# Designing a minibinder for a PTS sugar transporter subunit

A lone histidine sits on a strand among leucines, arginines and a lysine. It marks our site on PTS sugar transporter subunit IIA from a Myxococcales bacterium. All structures and outcomes here are computed, not measured.

Target sequence: MLVELLSAERVLLGIEPADKHALLSAVADVFATDDPTLSARAVLQVLEDRERLASTGAGSGVAIPHGRLGALSEMRAVLAIIPRGVEFDAIDGDPVTLVVAILGPLNQPSAHLKALARVSRAVRDEGVRAALLASESVAAVMSTLSANAGRF

Starting binder, 72 residues: MPDELPTREEVAEIERRHPESIRAFFRRDYGDDVAEAVDEAMATGSGFTLLFYDVLGDPEDSRRFWRAVQRR

Structure prediction before any mutation:
Amino acid sequence: MLVELLSAERVLLGIEPADKHALLSAVADVFATDDPTLSARAVLQVLEDRERLASTGAGSGVAIPHGRLGALSEMRAVLAIIPRGVEFDAIDGDPVTLVVAILGPLNQPSAHLKALARVSRAVRDEGVRAALLASESVAAVMSTLSANAGRF
Amino acid sequence: MPDELPTREEVAEIERRHPESIRAFFRRDYGDDVAEAVDEAMATGSGFTLLFYDVLGDPEDSRRFWRAVQRR
Repeated sequence: MLVELLSAERVLLGIEPADKHALLSAVADVFATDDPTLSARAVLQVLEDRERLASTGAGSGVAIPHGRLGALSEMRAVLAIIPRGVEFDAIDGDPVTLVVAILGPLNQPSAHLKALARVSRAVRDEGVRAALLASESVAAVMSTLSANAGRF
Repeated sequence: MPDELPTREEVAEIERRHPESIRAFFRRDYGDDVAEAVDEAMATGSGFTLLFYDVLGDPEDSRRFWRAVQRR
């Protein structure tokens, strides 16, 4: 479940990146700070490589940047809330206010796709999205995710 | 062309022509949860692009997808 892929250190409340690159850089830095065996540059490259295929801005203010790395043995996530939004070239043209970035191991492509599908479906729920965007603490984010674990 | 990823317009055309084949592919290979996400994405015109490029970016998944959709 998504809550199991997160930690308190991988939840970013109220960030204001200047653009898409700055957002992805901030996310990559968090992954690398949380796990020093990860290179921020390598994580950023993986996220940008996926964006180059087509934006992971899925609409309704949501983006799910993602990729796979050989350094990982399990999936991990970063959740970021961007109150003012950031231009992300999302499929509906709207700014992104909620980001759930997912990294996974190279050797589990099917599990990676299943996780992406579950997260995408869950954050499309307006109630879940509104509750996450209204969160004032990491604990509130984690509580919302736990309460909706069956959707994830 | 077979070595290049389809454009967003080409993906939309495949969705219009073969929605049942796409649903069946994702259900068979990735299960009910993924198939439901794909159904919702096709209904809104957005989420399939997210998952589709992950499938087509892997050579083995891409071959299985095209075989299923094009009935080769």

Each variant is built on the best design so far and compared with it. Substituted residues always belong to the binder, and the residues they touch belong to the target.

## 1. F26L/D33N

Problem: Phe26 has no steady target contact, while Asp33 forms a salt bridge with Arg118. Is F26L/D33N likely to harm binding?

Solution: Yes, likely very harmful. No reliable pose emerges. The lost charge may matter, or Phe26 may support the binder's fold.

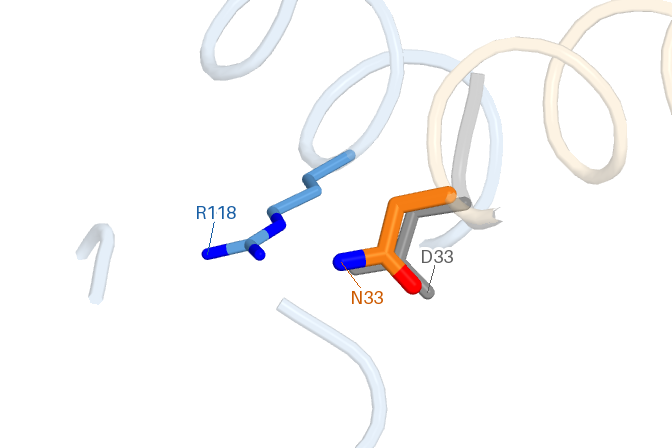
D33N on the earlier pose near Arg118, with the old side chain gray, the new orange and the target blue. These views use one predicted model apiece and draw its polar contacts as dashes; the discussion ignores those that don't recur across predictions.

## 2. G45N/S46K/L50E

Problem: Gly45 grazes Ile91, Ser46 hydrogen-bonds to Arg124, and Leu50 packs against Thr56, Ile64 and His66. How does G45N/S46K/L50E affect recognition?

Solution: Predicted recognition suffers, and the pose becomes uncertain. Burying glutamate in place of leucine is a plausible cost, though the substitutions cannot be separated.

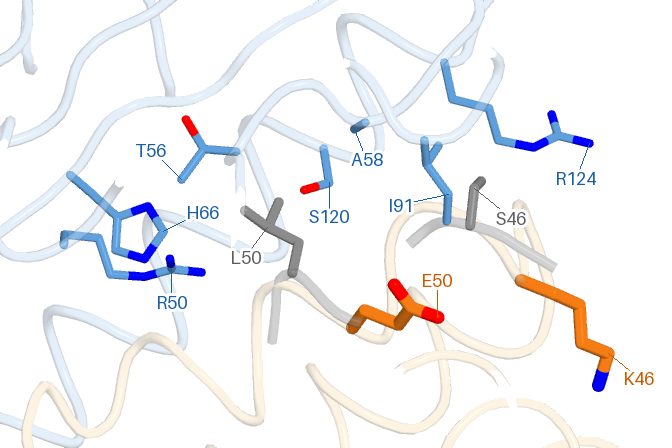
L50E and S46K, with target Thr56, His66 and Arg124.

## 3. S46A

Problem: Ser46 hydrogen-bonds to Arg124. How would you characterise S46A?

Solution: Neutral: predicted binding is about the same. Alanine only brushes Ile91, so the hydrogen bond seems dispensable. We keep serine.

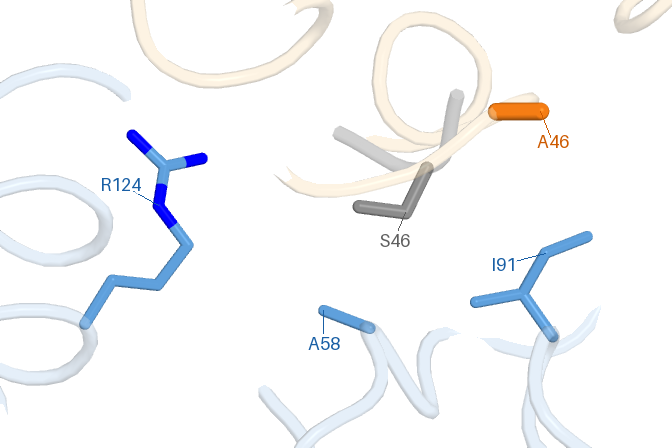
S46A, with target Ala58, Ile91 and Arg124.

## 4. Y30R/T44G

Problem: Tyr30 rests on Ser110 and Leu113, and Thr44 grazes Arg124. Is Y30R/T44G likely to be harmful?

Solution: No, likely beneficial, and both carry forward. Arg30 has no steady contact, and Gly44 only skims Arg121 and Arg124. The binder shifts, however: its Arg8 reaches target Ala54, and its Glu36 pairs with Lys114, while its Asp33 leaves Arg118 for Ser110. The gain may come from this repositioning.

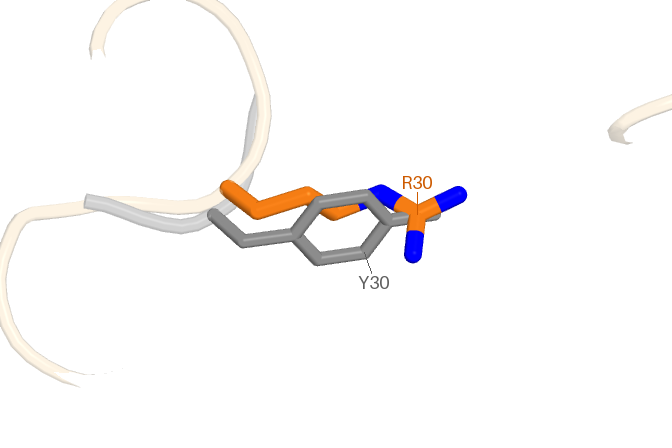
Y30R, with the old binder laid onto the new pose and no target residue close enough to draw.

## 5. G44D

Problem: Gly44, in a loop, lightly touches Arg121 and Arg124. What does G44D do to recognition?

Solution: Predicted recognition improves, and we keep it. Asp44 packs against Arg121, and its negative charge probably suits this arginine-rich patch.

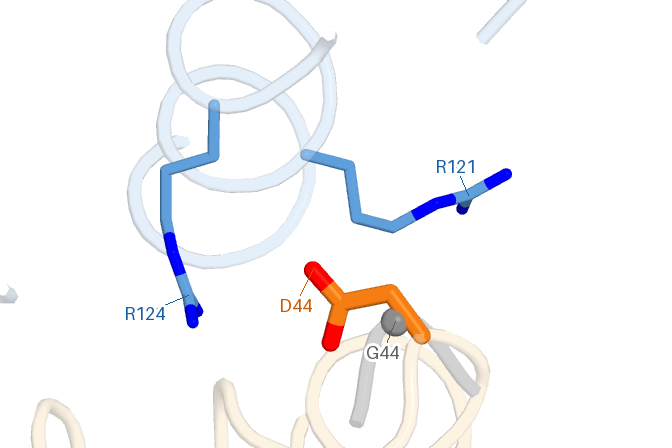
G44D, with target Arg121 and Arg124.

## 6. D33E/V34I/A43R

Problem: Asp33 touches Ser110 and pairs with Lys114, Val34 contacts Leu113, and Ala43 grazes Arg121. What is the effect of D33E/V34I/A43R?

Solution: Favourable: predicted binding improves, and all three carry forward. Glu33 hydrogen-bonds to Ser110, and Ile34 covers Ser110 and Leu113. This closer fit on the third helix may outweigh placing Arg43 beside the like-charged Arg121.

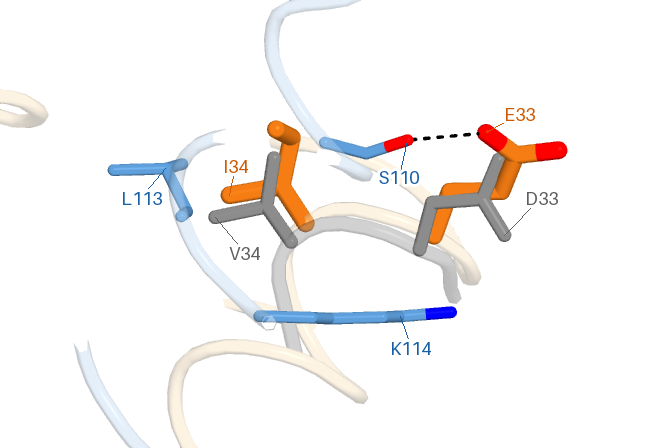
D33E and V34I, with target Ser110, Leu113 and Lys114.

## 7. E33T/A37Q

Problem: Glu33 hydrogen-bonds to Ser110, and Ala37 nestles against Leu113 and Lys114. Is E33T/A37Q likely to harm binding?

Solution: Yes, likely very harmful. The binder finds no dependable pose. Glutamine may crowd a tight spot, or threonine may fall short of Ser110.

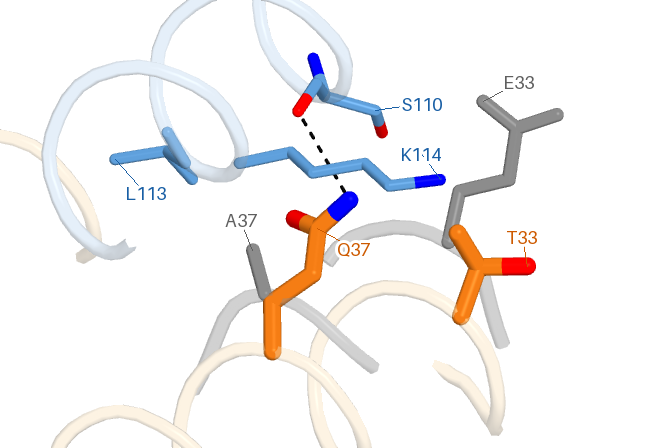
A37Q and E33T, with target Ser110, Leu113 and Lys114.

## 8. S21A/S46A

Problem: Ser21 makes no steady contact, and Ser46 has a backbone hydrogen bond with Arg124. Can you say how S21A/S46A affects recognition?

Solution: Predicted recognition looks essentially the same, and neither is kept. Ala21 stays clear of the target, while Ala46 packs against Ala58 and Arg124. Either small residue seems to fit at 46.

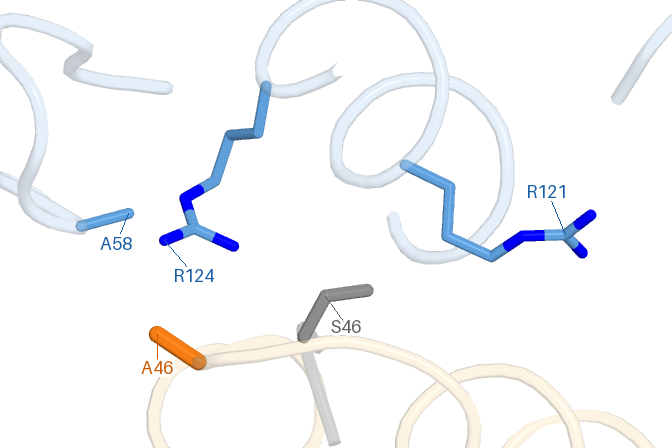
S46A, with target Ala58, Arg121 and Arg124.

## 9. I34L/S46R

Problem: Ile34 lies against Ser110 and Leu113, and Ser46 bonds with Arg124. How would you characterise I34L/S46R?

Solution: Unfavourable: predicted binding suffers. Leu34 only grazes those partners, and Arg46 presses a positive charge against Arg124. Looser packing and repulsion could both contribute.

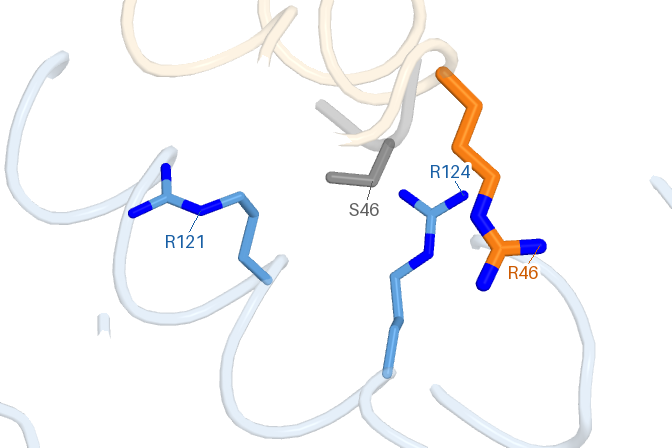
S46R, with target Arg121 and Arg124.

## 10. D44K/G47A

Problem: Asp44 leans on Arg121, and Gly47 skims Ser120. Is D44K/G47A likely to be harmful?

Solution: Yes, likely severely so, with no trustworthy pose. Lysine may repel the target's arginines, and even an added methyl group at 47 might lack room.

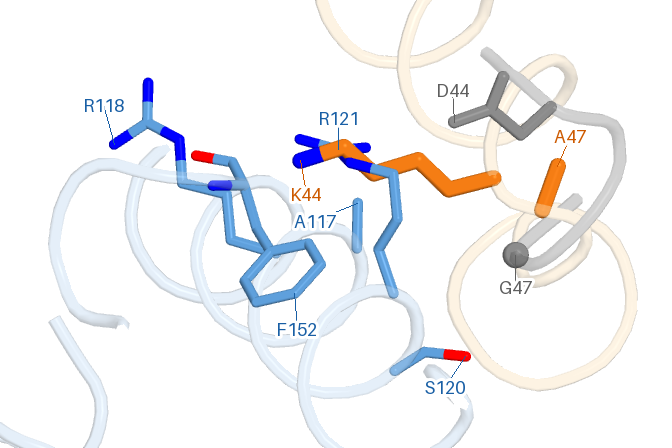
D44K and G47A on the earlier pose, with target Ala117, Ser120 and Arg121.

## 11. R43F/Y53F

Problem: Arg43 sits near Arg121, and Tyr53 packs against Arg50, Leu53 and Ala54. How does R43F/Y53F change recognition?

Solution: Predicted recognition suffers greatly. The pose moves, neither phenylalanine holds a contact, and binder Arg8 loses its salt bridge to Asp89. The contacts do not reveal which substitution drives the shift.

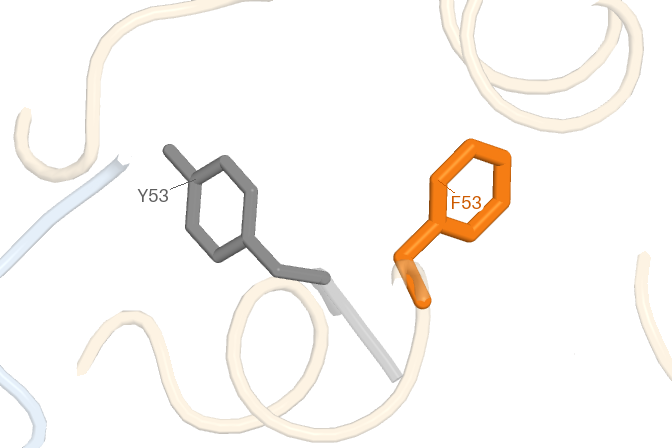
Y53F, with the old binder laid onto the new pose and no target residue near enough to draw.

## 12. R8I

Problem: Arg8, on the first helix, touches Ala54 and Ile91, hydrogen-bonds to the backbones of Ser55, Gly57 and Asp89, and forms a salt bridge with Asp89. What is the effect of R8I?

Solution: Strongly unfavourable: predicted binding falls sharply. Isoleucine merely brushes Ile91. These target loops apparently need arginine's reach, charge and hydrogen-bond donors.

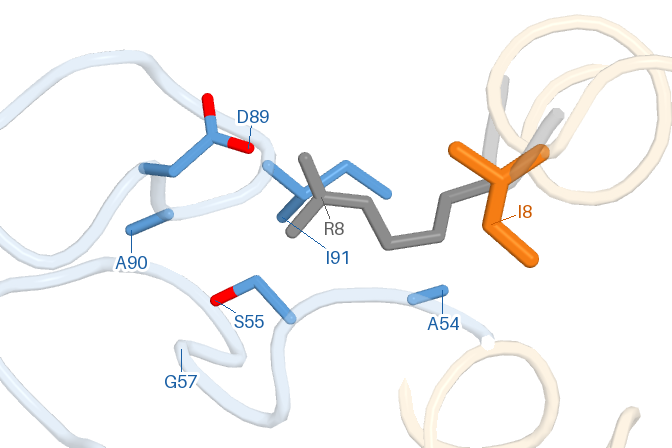
R8I, with target Ser55, Gly57, Asp89 and Ile91.

## 13. E40D/S46A

Problem: Glu40 forms salt bridges with Arg118 and Arg121, and Ser46 bonds with Arg124. Is E40D/S46A likely to harm binding?

Solution: No, likely neutral, and neither is kept. Asp40 retains only a backbone hydrogen bond with Arg121, and Ala46 meets Ala58 and Arg124. Binder Asp44 may compensate through new bonds to Ser120 and Arg124.

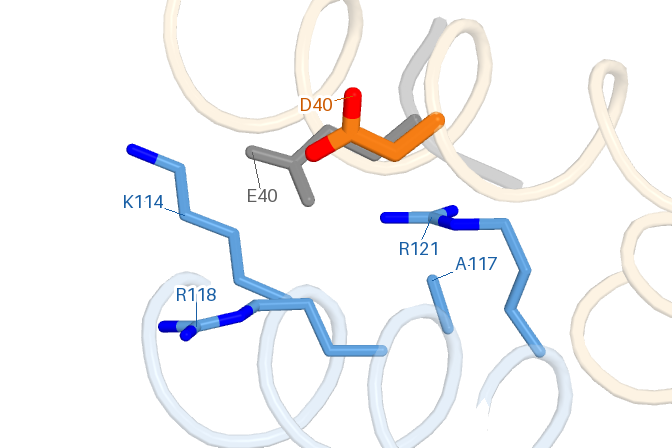
E40D, with target Arg118 and Arg121.

## 14. S46N/L51F

Problem: Ser46 bonds with Arg124, and Leu51 sits on Leu113, Leu116 and Ala117. What does S46N/L51F do to recognition?

Solution: Predicted recognition suffers. Asn46 meets Ile91, and Phe51 trades Ala117 for His66 and Ser120. The added bulk may unsettle the fit, since binder Arg8 loses its salt bridge and Glu33 its hydrogen bond.

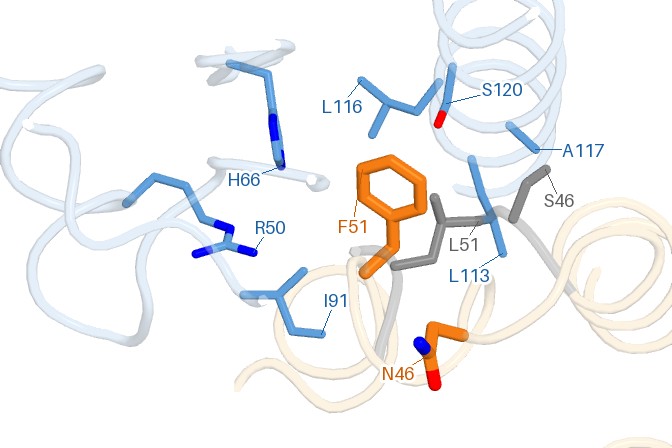
L51F and S46N, with target His66, Ile91, Leu113 and Leu116.

## 15. A37P/R43N/Y53Q

Problem: Ala37 touches Leu113 and Lys114, Arg43 neighbours Arg121, and Tyr53 covers Arg50, Leu53 and Ala54. How would you characterise A37P/R43N/Y53Q?

Solution: Strongly unfavourable: predicted binding is much weaker. Pro37 keeps its partners and adds Ser110, Asn43 grazes Arg121, and Gln53 bonds to the Leu53 backbone but leaves Ala54. Proline may distort the third helix, and binder Arg8 again loses its salt bridge.

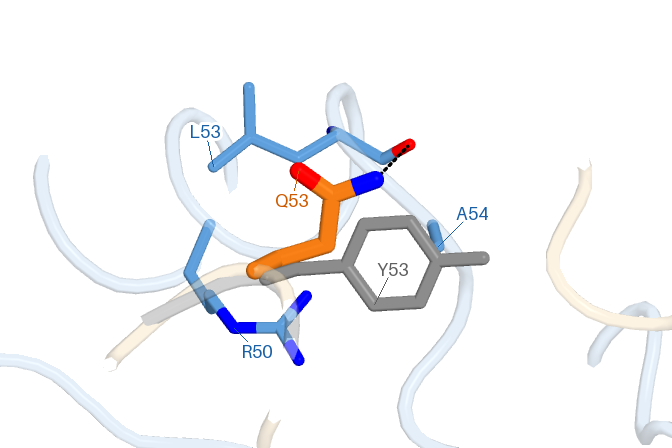
Y53Q, with target Arg50, Leu53 and Ala54.

## 16. E36D/G57P

Problem: Glu36 forms a salt bridge with Lys114, and the binder's Gly57 skims Leu53. Is E36D/G57P likely to be harmful?

Solution: No, likely beneficial, and both carry forward. Asp36 only grazes Lys114, and Pro57 still skims Leu53, so contacts do not explain the gain. Proline may stiffen the binder's loop.

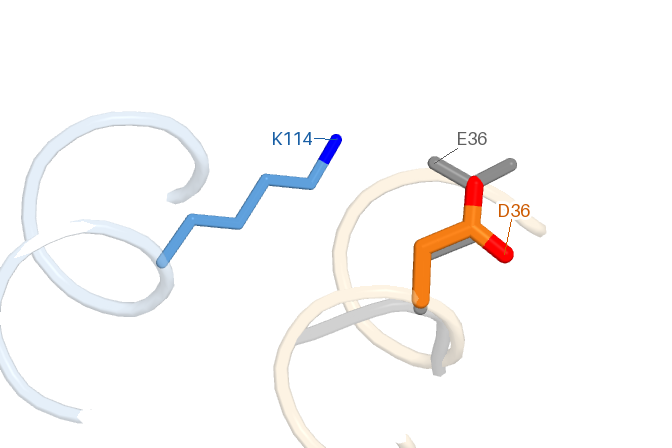
E36D, with target Lys114.

## 17. L5F/D44S/L51V

Problem: Leu5 rests on Leu53, Asp44 now just brushes Arg121, and Leu51 covers Leu113, Leu116 and Ala117. How does L5F/D44S/L51V affect recognition?

Solution: Predicted recognition suffers greatly. Phe5 still meets Leu53 and Ser44 packs against Arg121, but Val51 misses Ala117. An underfilled hydrophobic patch and the lost negative charge are both plausible causes.

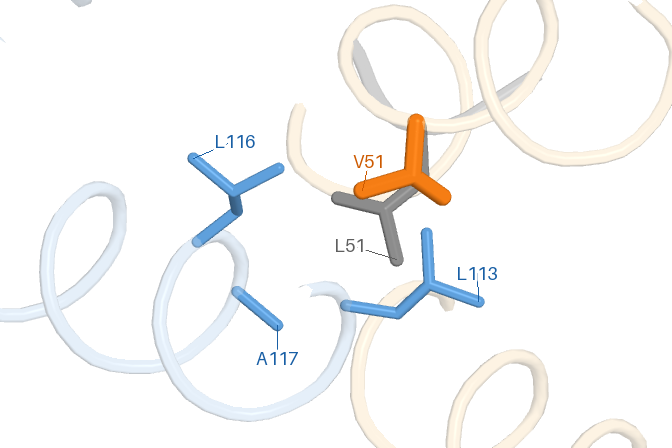
L51V, with target Leu113, Leu116 and Ala117.

## What this target wants

The best design is variant 16, which differs from the start by Y30R/D33E/V34I/E36D/A43R/T44D/G57P. It is predicted to bind far better, with a confidently modelled interface.

Final binder: MPDELPTREEVAEIERRHPESIRAFFRRDRGDEIADAVDEAMRDGSGFTLLFYDVLPDPEDSRRFWRAVQRR

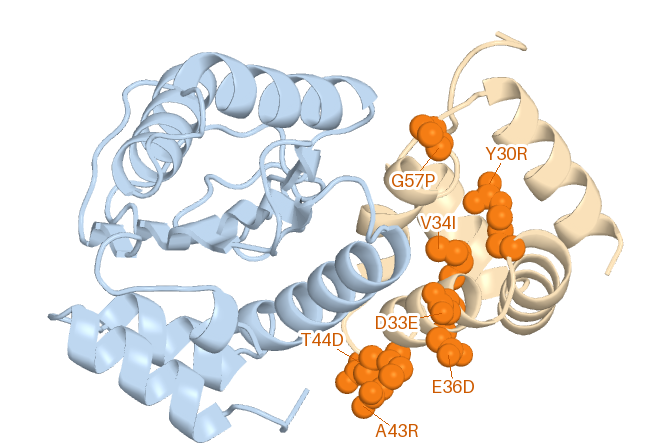
The final complex, with the target pale blue, the binder pale orange and changed side chains as orange spheres.

The predictions favour an arginine at binder position 8, reaching target Asp89 and the nearby loop backbones. They also favour a hydrophobic centre on the fourth helix: Leu50 against target Thr56, Ile64 and His66, and Leu51 against Leu113, Leu116 and Ala117. Alongside, binder Tyr53 covers target Arg50, Leu53 and Ala54, while binder Asp54, never varied, bonds to Arg50 and His66.

Facing the target's basic helix, the predictions favour acidic residues at 40 and 44, isoleucine at 34, and small residues at 37, 46 and 47. Above all, avoid trading Arg8 for a hydrophobic side chain such as isoleucine. Be wary too of positive charge at 44 or 46, charge at 50, resizing Leu51, and replacing Ala37 or Tyr53, though these warnings rest on combined substitutions.